# Single-residue changes in a nanobody designed against a Thioclava adenine methylase

The starting design was a 124-residue nanobody (VHH) set against a mostly helical surface of a putative restriction-modification system adenine methylase from Thioclava, possibly one domain of that protein. All structures and all shifts in binding were computed, not measured.

Target: MSNNAPTRYYTINQVAEMFGVTRATIDRWHRDRPDFPRKVSLGMNCARFRVADIENWIARVEGERLGV

Starting design: QVQLQESGGGLVQTGGSLRLSCKASGRTSSILVVAWSRQAPGKQREFVASITWSGGATYYSGSVKGRFTVSRDNAKETVYLQMNDLKPEDSAVYYCAAKDRNRFASGRNDYDYWGRGTQVTVSS

The predicted pose of the binder on its target:
């Protein structure tokens, strides 16, 4: 029987910092790239990204870019 | 800058196992993701597996999923590729490569740093 860890979140600014880009760039990727992770509302106009979604996206996107 | 050095390649029989290592040095805090790729003679280089440097998320090509496991030891600044149930078609030079987080942006992207490769040969 496995134990589930609590869901962890990045703020939008934390994701921007991770990629060395602006928050506006993250908003643009969220709007324009259907495969980019979806924001999760934590209520009270508080939107975040799941850590796991961002991490999995990074791993997959780099694999698909070099899969040529 | 980042330097990558692979080790652990060799000759192994079909069904056997090998573990490859990729030691990173230099400005390793800039690494976003490390990947393993491979190239057999006369073939295009192909993606094998990737792991994110900080979070440890993994992704595998379909040809190796279920047989290979990528992992990391950040204290040793090393990424591993455990290869089980090896087949002759897995024979190739295996490279590790890393993406610098400051160069992740879209466009024509390749990995920023590459090792020299390590040969894996799987005999019948």
């Amino acid at each position: 029987m496995s134990n589930n860890a609590p869901t962890r979140y990045y703020t939008i600014n934390q994701v921007a910092e991770m990629f060395g880009v602006t928050r506006a760039t993250i908003d643009r990727w969220h709007r324009d790239r259907p495969d980019f992770p979806r924001k999760v509302s934590l209520g009270m106009n508080c939107a975040r990204f799941r850590v796991a979604d961002i991490e999995n996206w990074i791993a997959r996107v780099e694999g698909e870019r070099l899969g040529v | 800058q980042v330097q990558l050095q692979e080790s652990g390649g060799g000759l192994v029989q079909t069904g056997g196992s090998l573990r490859l290592s990729c030691k990173a040095s230099g400005r390793t805090s800039s690494i976003l993701v490390v990947a393993w790729s491979r190239q057999a003679p006369g073939k295009q280089r192909e993606f094998v597996a990737s792991i994110t440097w900080s979070g440890g998320a993994t992704y595998y090509s379909g040809s190796v999923k279920g047989r290979f496991t990528v992992s990391r030891d950040n204290a040793k600044e090393t990424v591993y590729l455990q290869m089980n149930d090896l087949k002759p078609e897995d024979s190739a030079v295996y490279y590790c490569a890393a993406k610098d987080r400051n160069r992740f942006a879209s466009g024509r992207n390749d990995y920023d740093y590459w090792g020299r490769g390590t040969q894996v040969t799987v005999s019948s």

Residues were numbered sequentially along each chain, without an antibody scheme. The binder's CDR2 lay along the target helix running from Glu55 to Gly67, with binder Ser50 hydrogen-bonded to the backbone of target Ala59 and binder Thr52 to target Glu55. CDR1 rested on target Phe19, Ile58 and Glu62, while CDR3 reached target Phe19, Trp29, Trp57, Glu62, Arg65 and Leu66.

1. Asn109→Ser shortened a binder CDR3 residue that had rested against target Arg65. Relative to the starting design, the change was predicted to favor complex formation, and it was carried forward. Ser109 made no lasting contact, and binder Tyr111 left target Leu66. These losses did not explain the gain.

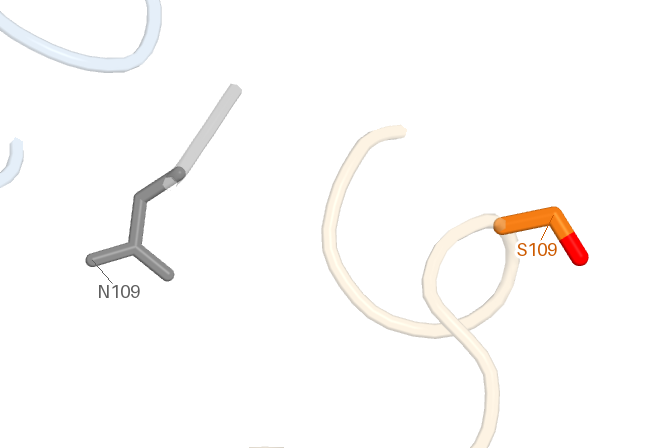
Asn109→Ser, with the old binder laid onto the new pose, the old side chain gray and the new one orange; target residues, blue in close-ups, are too distant to be drawn here. These views use one predicted model apiece and draw its polar contacts as dashes; the text counts only contacts that most of the models share.

2. Ala98→Arg placed a long, positive side chain in CDR3, where alanine had only grazed target Leu66. The change was predicted to benefit binding and joined Ser109 in the running best. Arg98 itself still only grazed that leucine, but binder Asp112 gained a salt bridge with target Arg65. The benefit was probably indirect, through the positioning of the loop.

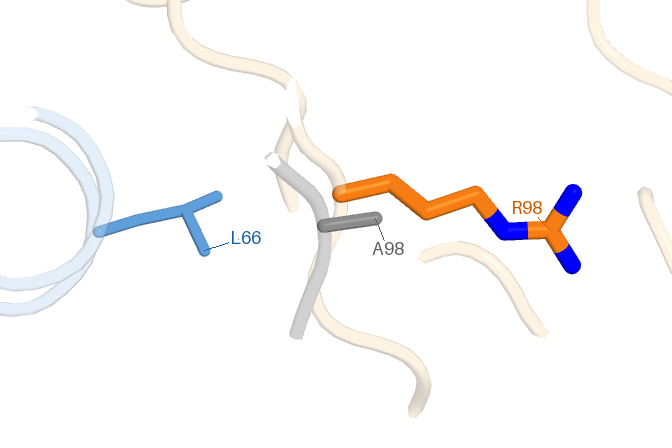
Ala98→Arg beside target Leu66.

3. Ala35→Gly removed a CDR1 methyl group that had sat against target Gly63 and Leu66. In the prediction, the mutant performed on par with the running best, and it was not kept. Gly35 only brushed target Leu66, binder Ser37 and Phe47 lost target Gly67, and binder Lys99 lost target Leu66. The contacts did not show why these losses were tolerated.

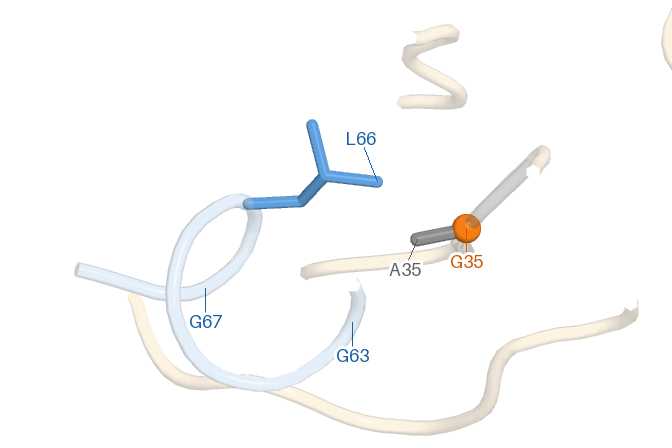
Ala35→Gly with target Gly63, Leu66 and Gly67.

4. Ala57→Ile enlarged a CDR2 residue that had touched target Glu55 and Asn56. Predicted binding was about unchanged, and alanine stayed. Ile57 met the same polar partners, which probably offered little to a larger hydrocarbon. Elsewhere, binder Asn102 gained hydrogen bonds to the backbone of target Met18 and Phe19, while binder Leu32 lost target Ile58.

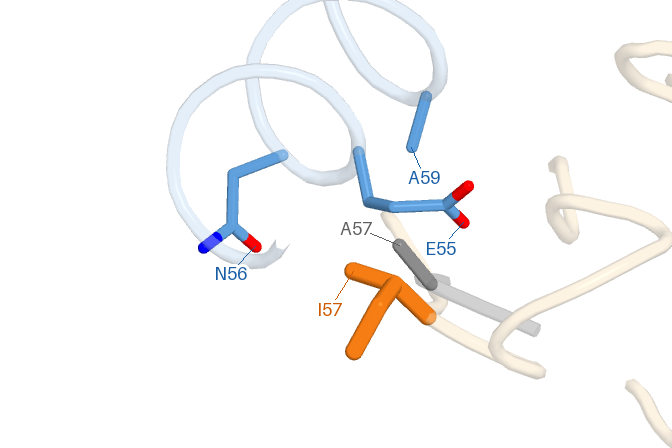
Ala57→Ile with target Glu55, Asn56 and Ala59.

5. Arg101→Asp reversed the charge of a CDR3 residue in glancing contact with target Met18. The mutant did essentially nothing to computed binding and was set aside. Asp101 settled against that methionine, binder Asn102 formed a backbone hydrogen bond with it, and binder Arg103 met target Glu17 and Met18. Added contact along this edge brought no evident advantage.

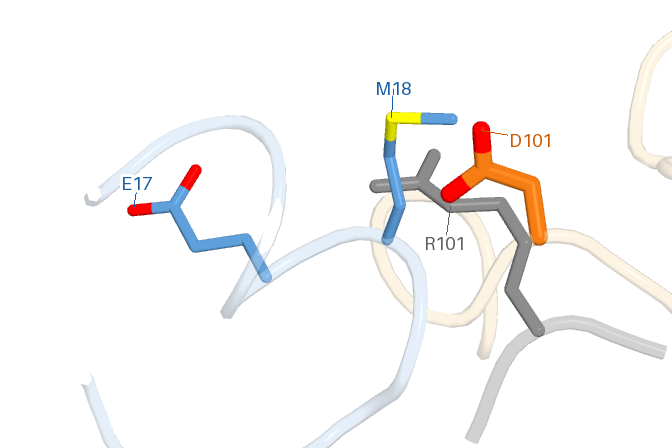
Arg101→Asp with target Glu17 and Met18.

6. Asn102→Gly removed a CDR3 side chain at a position that had skimmed target Met18, Phe19 and Gly20. With this change, the binder's hold was expected to tighten, and Gly102 joined Arg98 and Ser109 in the running best. The same faint contacts remained, so they did not explain the gain. Glycine may have allowed the loop a backbone shape that is harder for other residues to adopt.

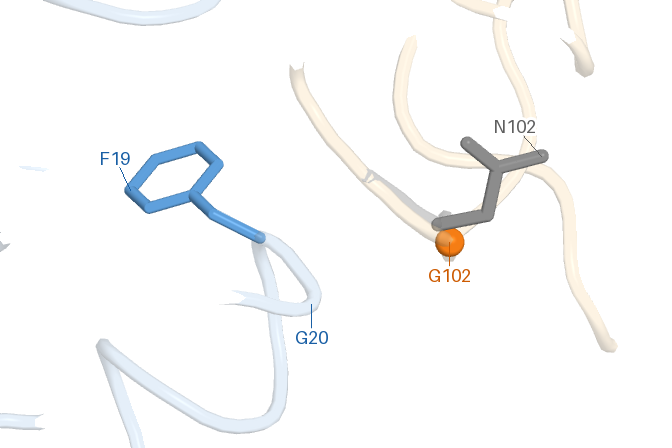
Asn102→Gly with target Phe19 and Gly20.

7. Ser50→Asp put a carboxylate in CDR2, where serine had hydrogen-bonded to the backbone of target Ala59. Relative to the running best, the change was predicted to disfavor complex formation strongly, and it was dropped. The mutant could not be placed reliably on the target, so its contacts were unknown. A charged aspartate cannot donate a hydrogen bond as serine does, and burying it against the helix was probably costly.

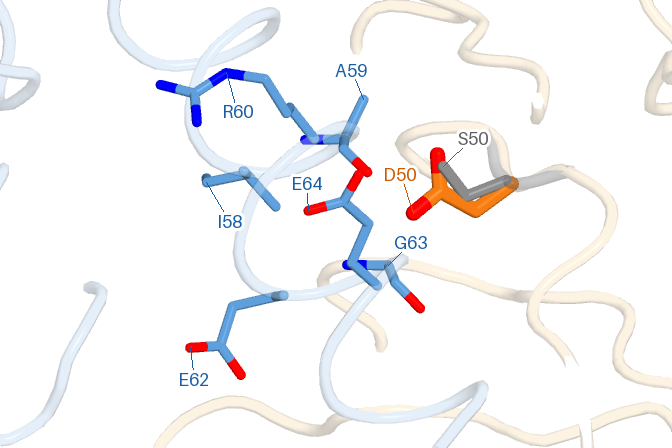
Ser50→Asp, with the mutant laid onto the earlier design's pose beside target Ile58, Ala59, Arg60, Glu62, Gly63 and Glu64.

8. Tyr59→Val replaced a CDR2 tyrosine that had lain across target Ala59, Arg60 and Glu64 and hydrogen-bonded to the last. The change was predicted to be highly detrimental to binding and was not kept. Val59 reached only target Ala59, and the pose shifted. Binder Ala35 and Ser37 came away from the end of the helix, although binder Phe47 gained target Leu66 and Val68 and binder Lys99 formed a salt bridge with target Glu62. Valine was probably too small to cover the tyrosine's surface.

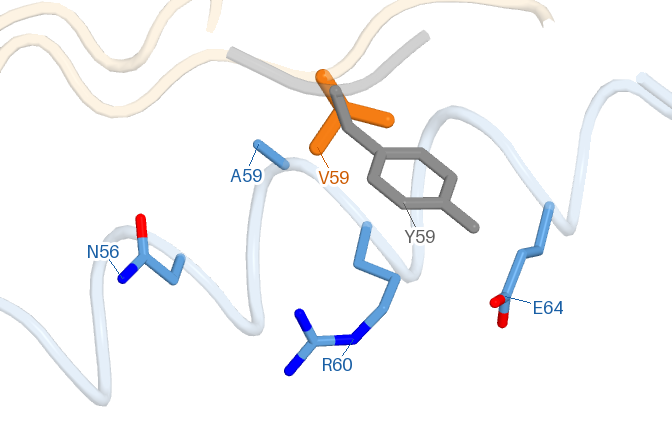
Tyr59→Val with target Asn56, Ala59, Arg60 and Glu64.

9. Leu32→Phe introduced an aromatic ring in CDR1, where leucine had leaned on target Met18. In the prediction, the mutant performed far worse than the running best, and leucine stayed. Phe32 touched target Met18, Phe19 and Ile58, and binder Val33 moved from target Ile58 to Glu62. Binder Phe47 and Tyr111 gained contacts, but binder Ala35 lost target Gly63 and binder Ser37 lost target Gly67. The bulkier ring may have fitted only at the expense of packing elsewhere.

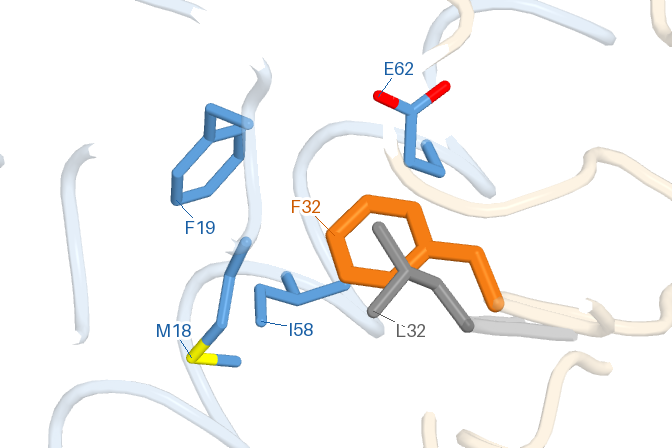
Leu32→Phe with target Met18, Phe19, Ile58 and Glu62.

10. Tyr59→Ser exchanged the binder ring spanning target Ala59, Arg60 and Glu64 for a small side chain that also bore a hydroxyl. Predicted binding was greatly reduced, and the mutant was discarded. Ser59 retained only target Ala59. The pose moved, bringing binder Val33 and Tyr111 onto target Glu62 and taking binder Ala35 and Ser37 off the helix end. A hydroxyl without the ring's reach and surface was apparently no substitute.

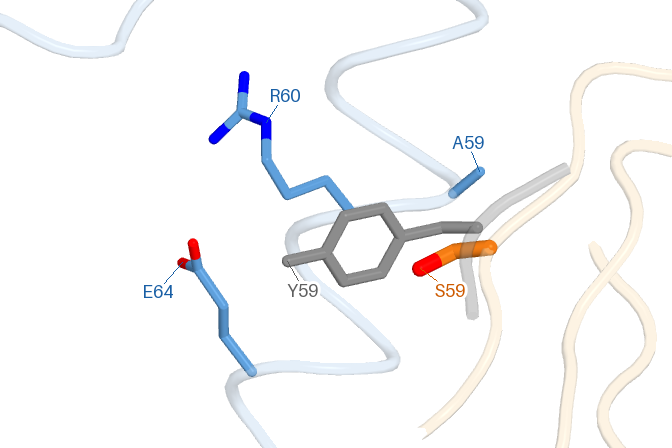
Tyr59→Ser with target Ala59, Arg60 and Glu64.

11. Gly55→Leu added a hydrophobic side chain to a CDR2 residue whose backbone had hydrogen-bonded to target Glu55. The mutant had essentially no effect on modelled binding, and glycine stayed. Leu55 preserved the bond and also rested against the glutamate. The useful interaction here probably belonged to the backbone.

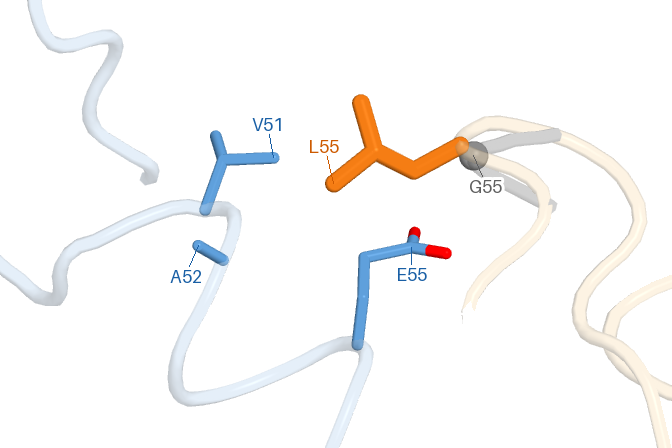
Gly55→Leu with target Val51, Ala52 and Glu55.

12. Gly107→Ser altered a CDR3 residue whose backbone had hydrogen-bonded to target Arg65. With serine present, the binder's hold was expected to stay about the same, and the change was not adopted. Ser107 had no persistent contact, and binder Arg45 lost its hydrogen bond to the backbone of target Val68. Both bonds may have contributed little.

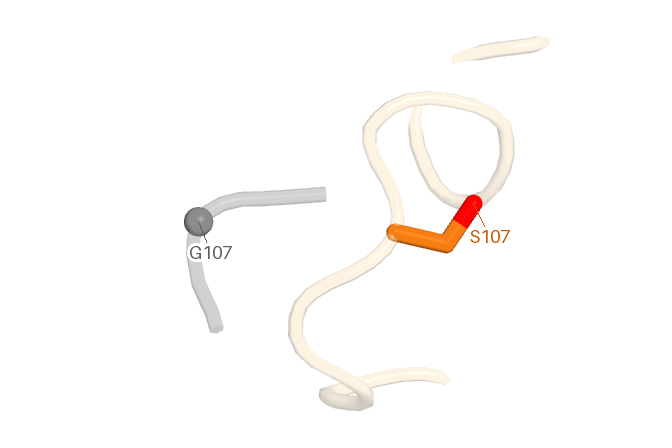
Gly107→Ser, with the old binder laid onto the new pose and no target residue near enough to be drawn.

13. Tyr59→Lys put a flexible, positive side chain in place of the binder tyrosine that had covered target Ala59, Arg60 and Glu64. The change was predicted to disfavor complex formation heavily, and the running best stood. Lys59 did not pair with target Glu64. It touched target Ala59, Arg60 and Glu62, hydrogen-bonding to the backbone of the latter two, in a shifted pose that again detached binder Ala35 and Ser37 from the helix end. Length and charge seemed unable to replace a flat, rigid ring.

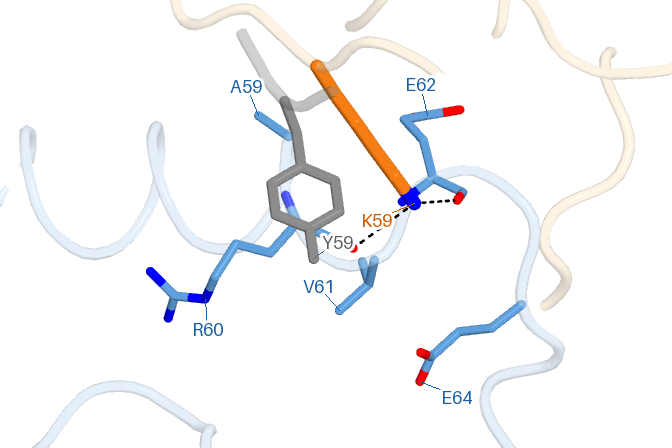
Tyr59→Lys with target Ala59, Arg60, Val61, Glu62 and Glu64.

14. Gly55→Ser added a small polar side chain where the binder's backbone had bonded to target Glu55. Computed binding was about unchanged, and glycine was retained. Ser55 kept the backbone bond, lay against the glutamate and made a further hydrogen bond to it. That bond may merely have replaced one with water.

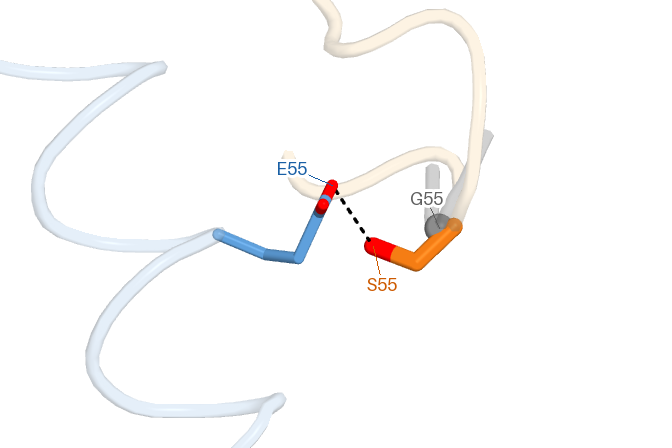
Gly55→Ser beside target Glu55.

15. Gly102→Leu placed a branched side chain at the CDR3 position that had lightly touched target Met18, Phe19 and Gly20. The mutant reduced predicted binding relative to the running best and was dropped. Leu102 found no stable partner. Binder Val33 and Ser50 gained contacts on the helix, but binder Tyr59 lost both its packing and its hydrogen bond with target Glu64, and binder Ala35 lost target Gly63. A less pliable loop may have altered how the rest of the binder sat.

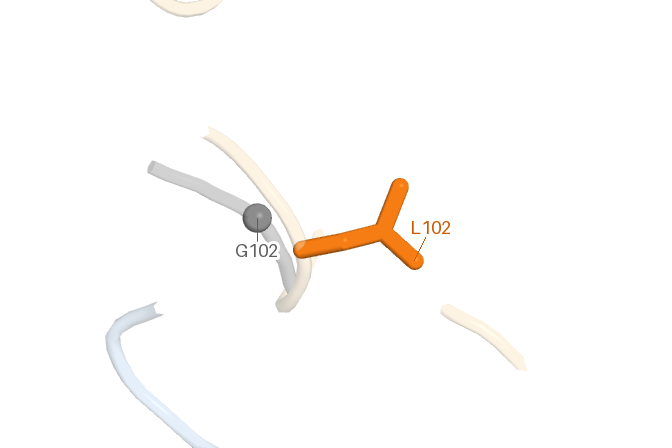
Gly102→Leu, with no target residue near enough to be drawn.

16. Lys99→Tyr substituted an aromatic ring for a CDR3 lysine that had lain against target Leu66. The change was predicted to be detrimental to binding, and lysine stayed. Tyr99 kept that contact and added target Glu62, so the contacts did not account for the decline. Losing a positive charge near that glutamate was one possible cause.

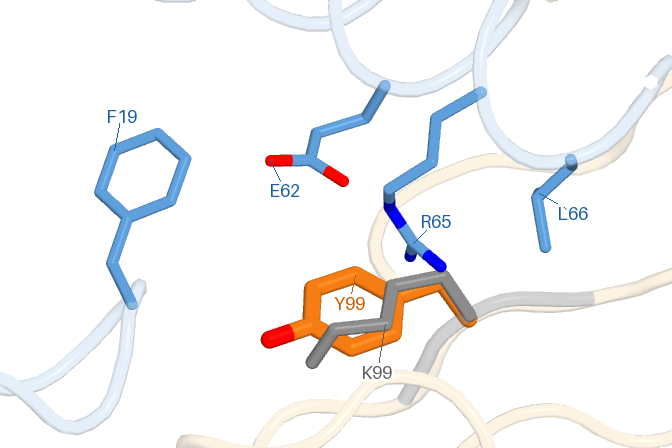
Lys99→Tyr with target Phe19, Glu62, Arg65 and Leu66.

17. Tyr59→Phe removed the hydroxyl from the binder tyrosine that had covered target Ala59, Arg60 and Glu64 and hydrogen-bonded to the glutamate. In the prediction, the mutant performed worse than the running best and was not kept. Phe59 touched target Ala59, Arg60 and Gly63 but no longer Glu64, and binder Ala35 and Ser37 lost their contacts at the helix end. The decline was smaller than with valine, serine or lysine, suggesting that both ring and hydroxyl contributed.

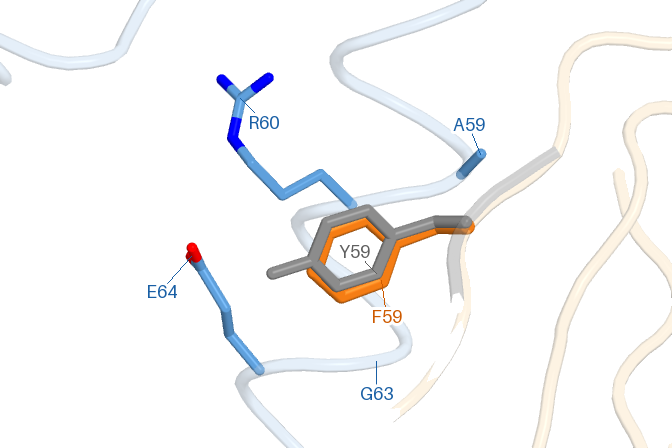
Tyr59→Phe with target Ala59, Arg60, Gly63 and Glu64.

The best design overall was Ala98→Arg/Asn102→Gly/Asn109→Ser. It was predicted to bind far better than the starting design, and its interface was modelled with moderate confidence.

Final design: QVQLQESGGGLVQTGGSLRLSCKASGRTSSILVVAWSRQAPGKQREFVASITWSGGATYYSGSVKGRFTVSRDNAKETVYLQMNDLKPEDSAVYYCARKDRGRFASGRSDYDYWGRGTQVTVSS

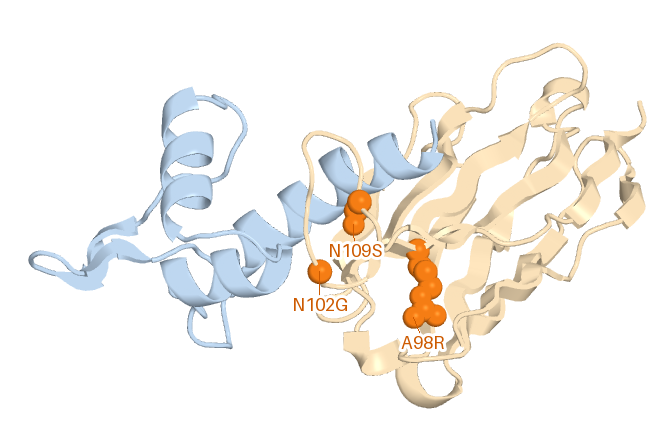
The whole final complex, with the target pale blue, the binder pale orange and the side chains that differ from the start shown as orange spheres.

The predictions favored a binder whose CDR2 fitted closely along the target helix from Glu55 to Gly67. The clearest preferences were for tyrosine at binder position 59, laying its ring over target Ala59 and Arg60 while bonding to target Glu64, and for a small, neutral hydrogen-bond donor at binder position 50, facing the backbone of target Ala59. Binder Thr52 and the backbone of binder Gly55 held target Glu55. At the far end, binder Ala35, Ala97, Lys99, Asp112 and Trp114 surrounded target Leu66, binder Phe47 met target Gly63, Glu64 and Gly67, and binder Asp112 paired with target Arg65. On the neighboring patch, binder Leu32 and Phe104 covered target Met18 and Phe19, respectively. Several of these positions were never varied, so their importance rested on the modelled structure alone.

In CDR3, the predictions favored Arg98, Gly102 and Ser109, which scarcely touched the target, if at all, and probably acted through loop shape. They disfavored aspartate at binder position 50, phenylalanine at 32, tyrosine at 99, leucine at 102 and every replacement tried for Tyr59, especially the nonaromatic ones. The changes tried at binder positions 35, 55, 57, 101 and 107 were tolerated without benefit, and extra contacts alone were a poor guide to better predicted binding.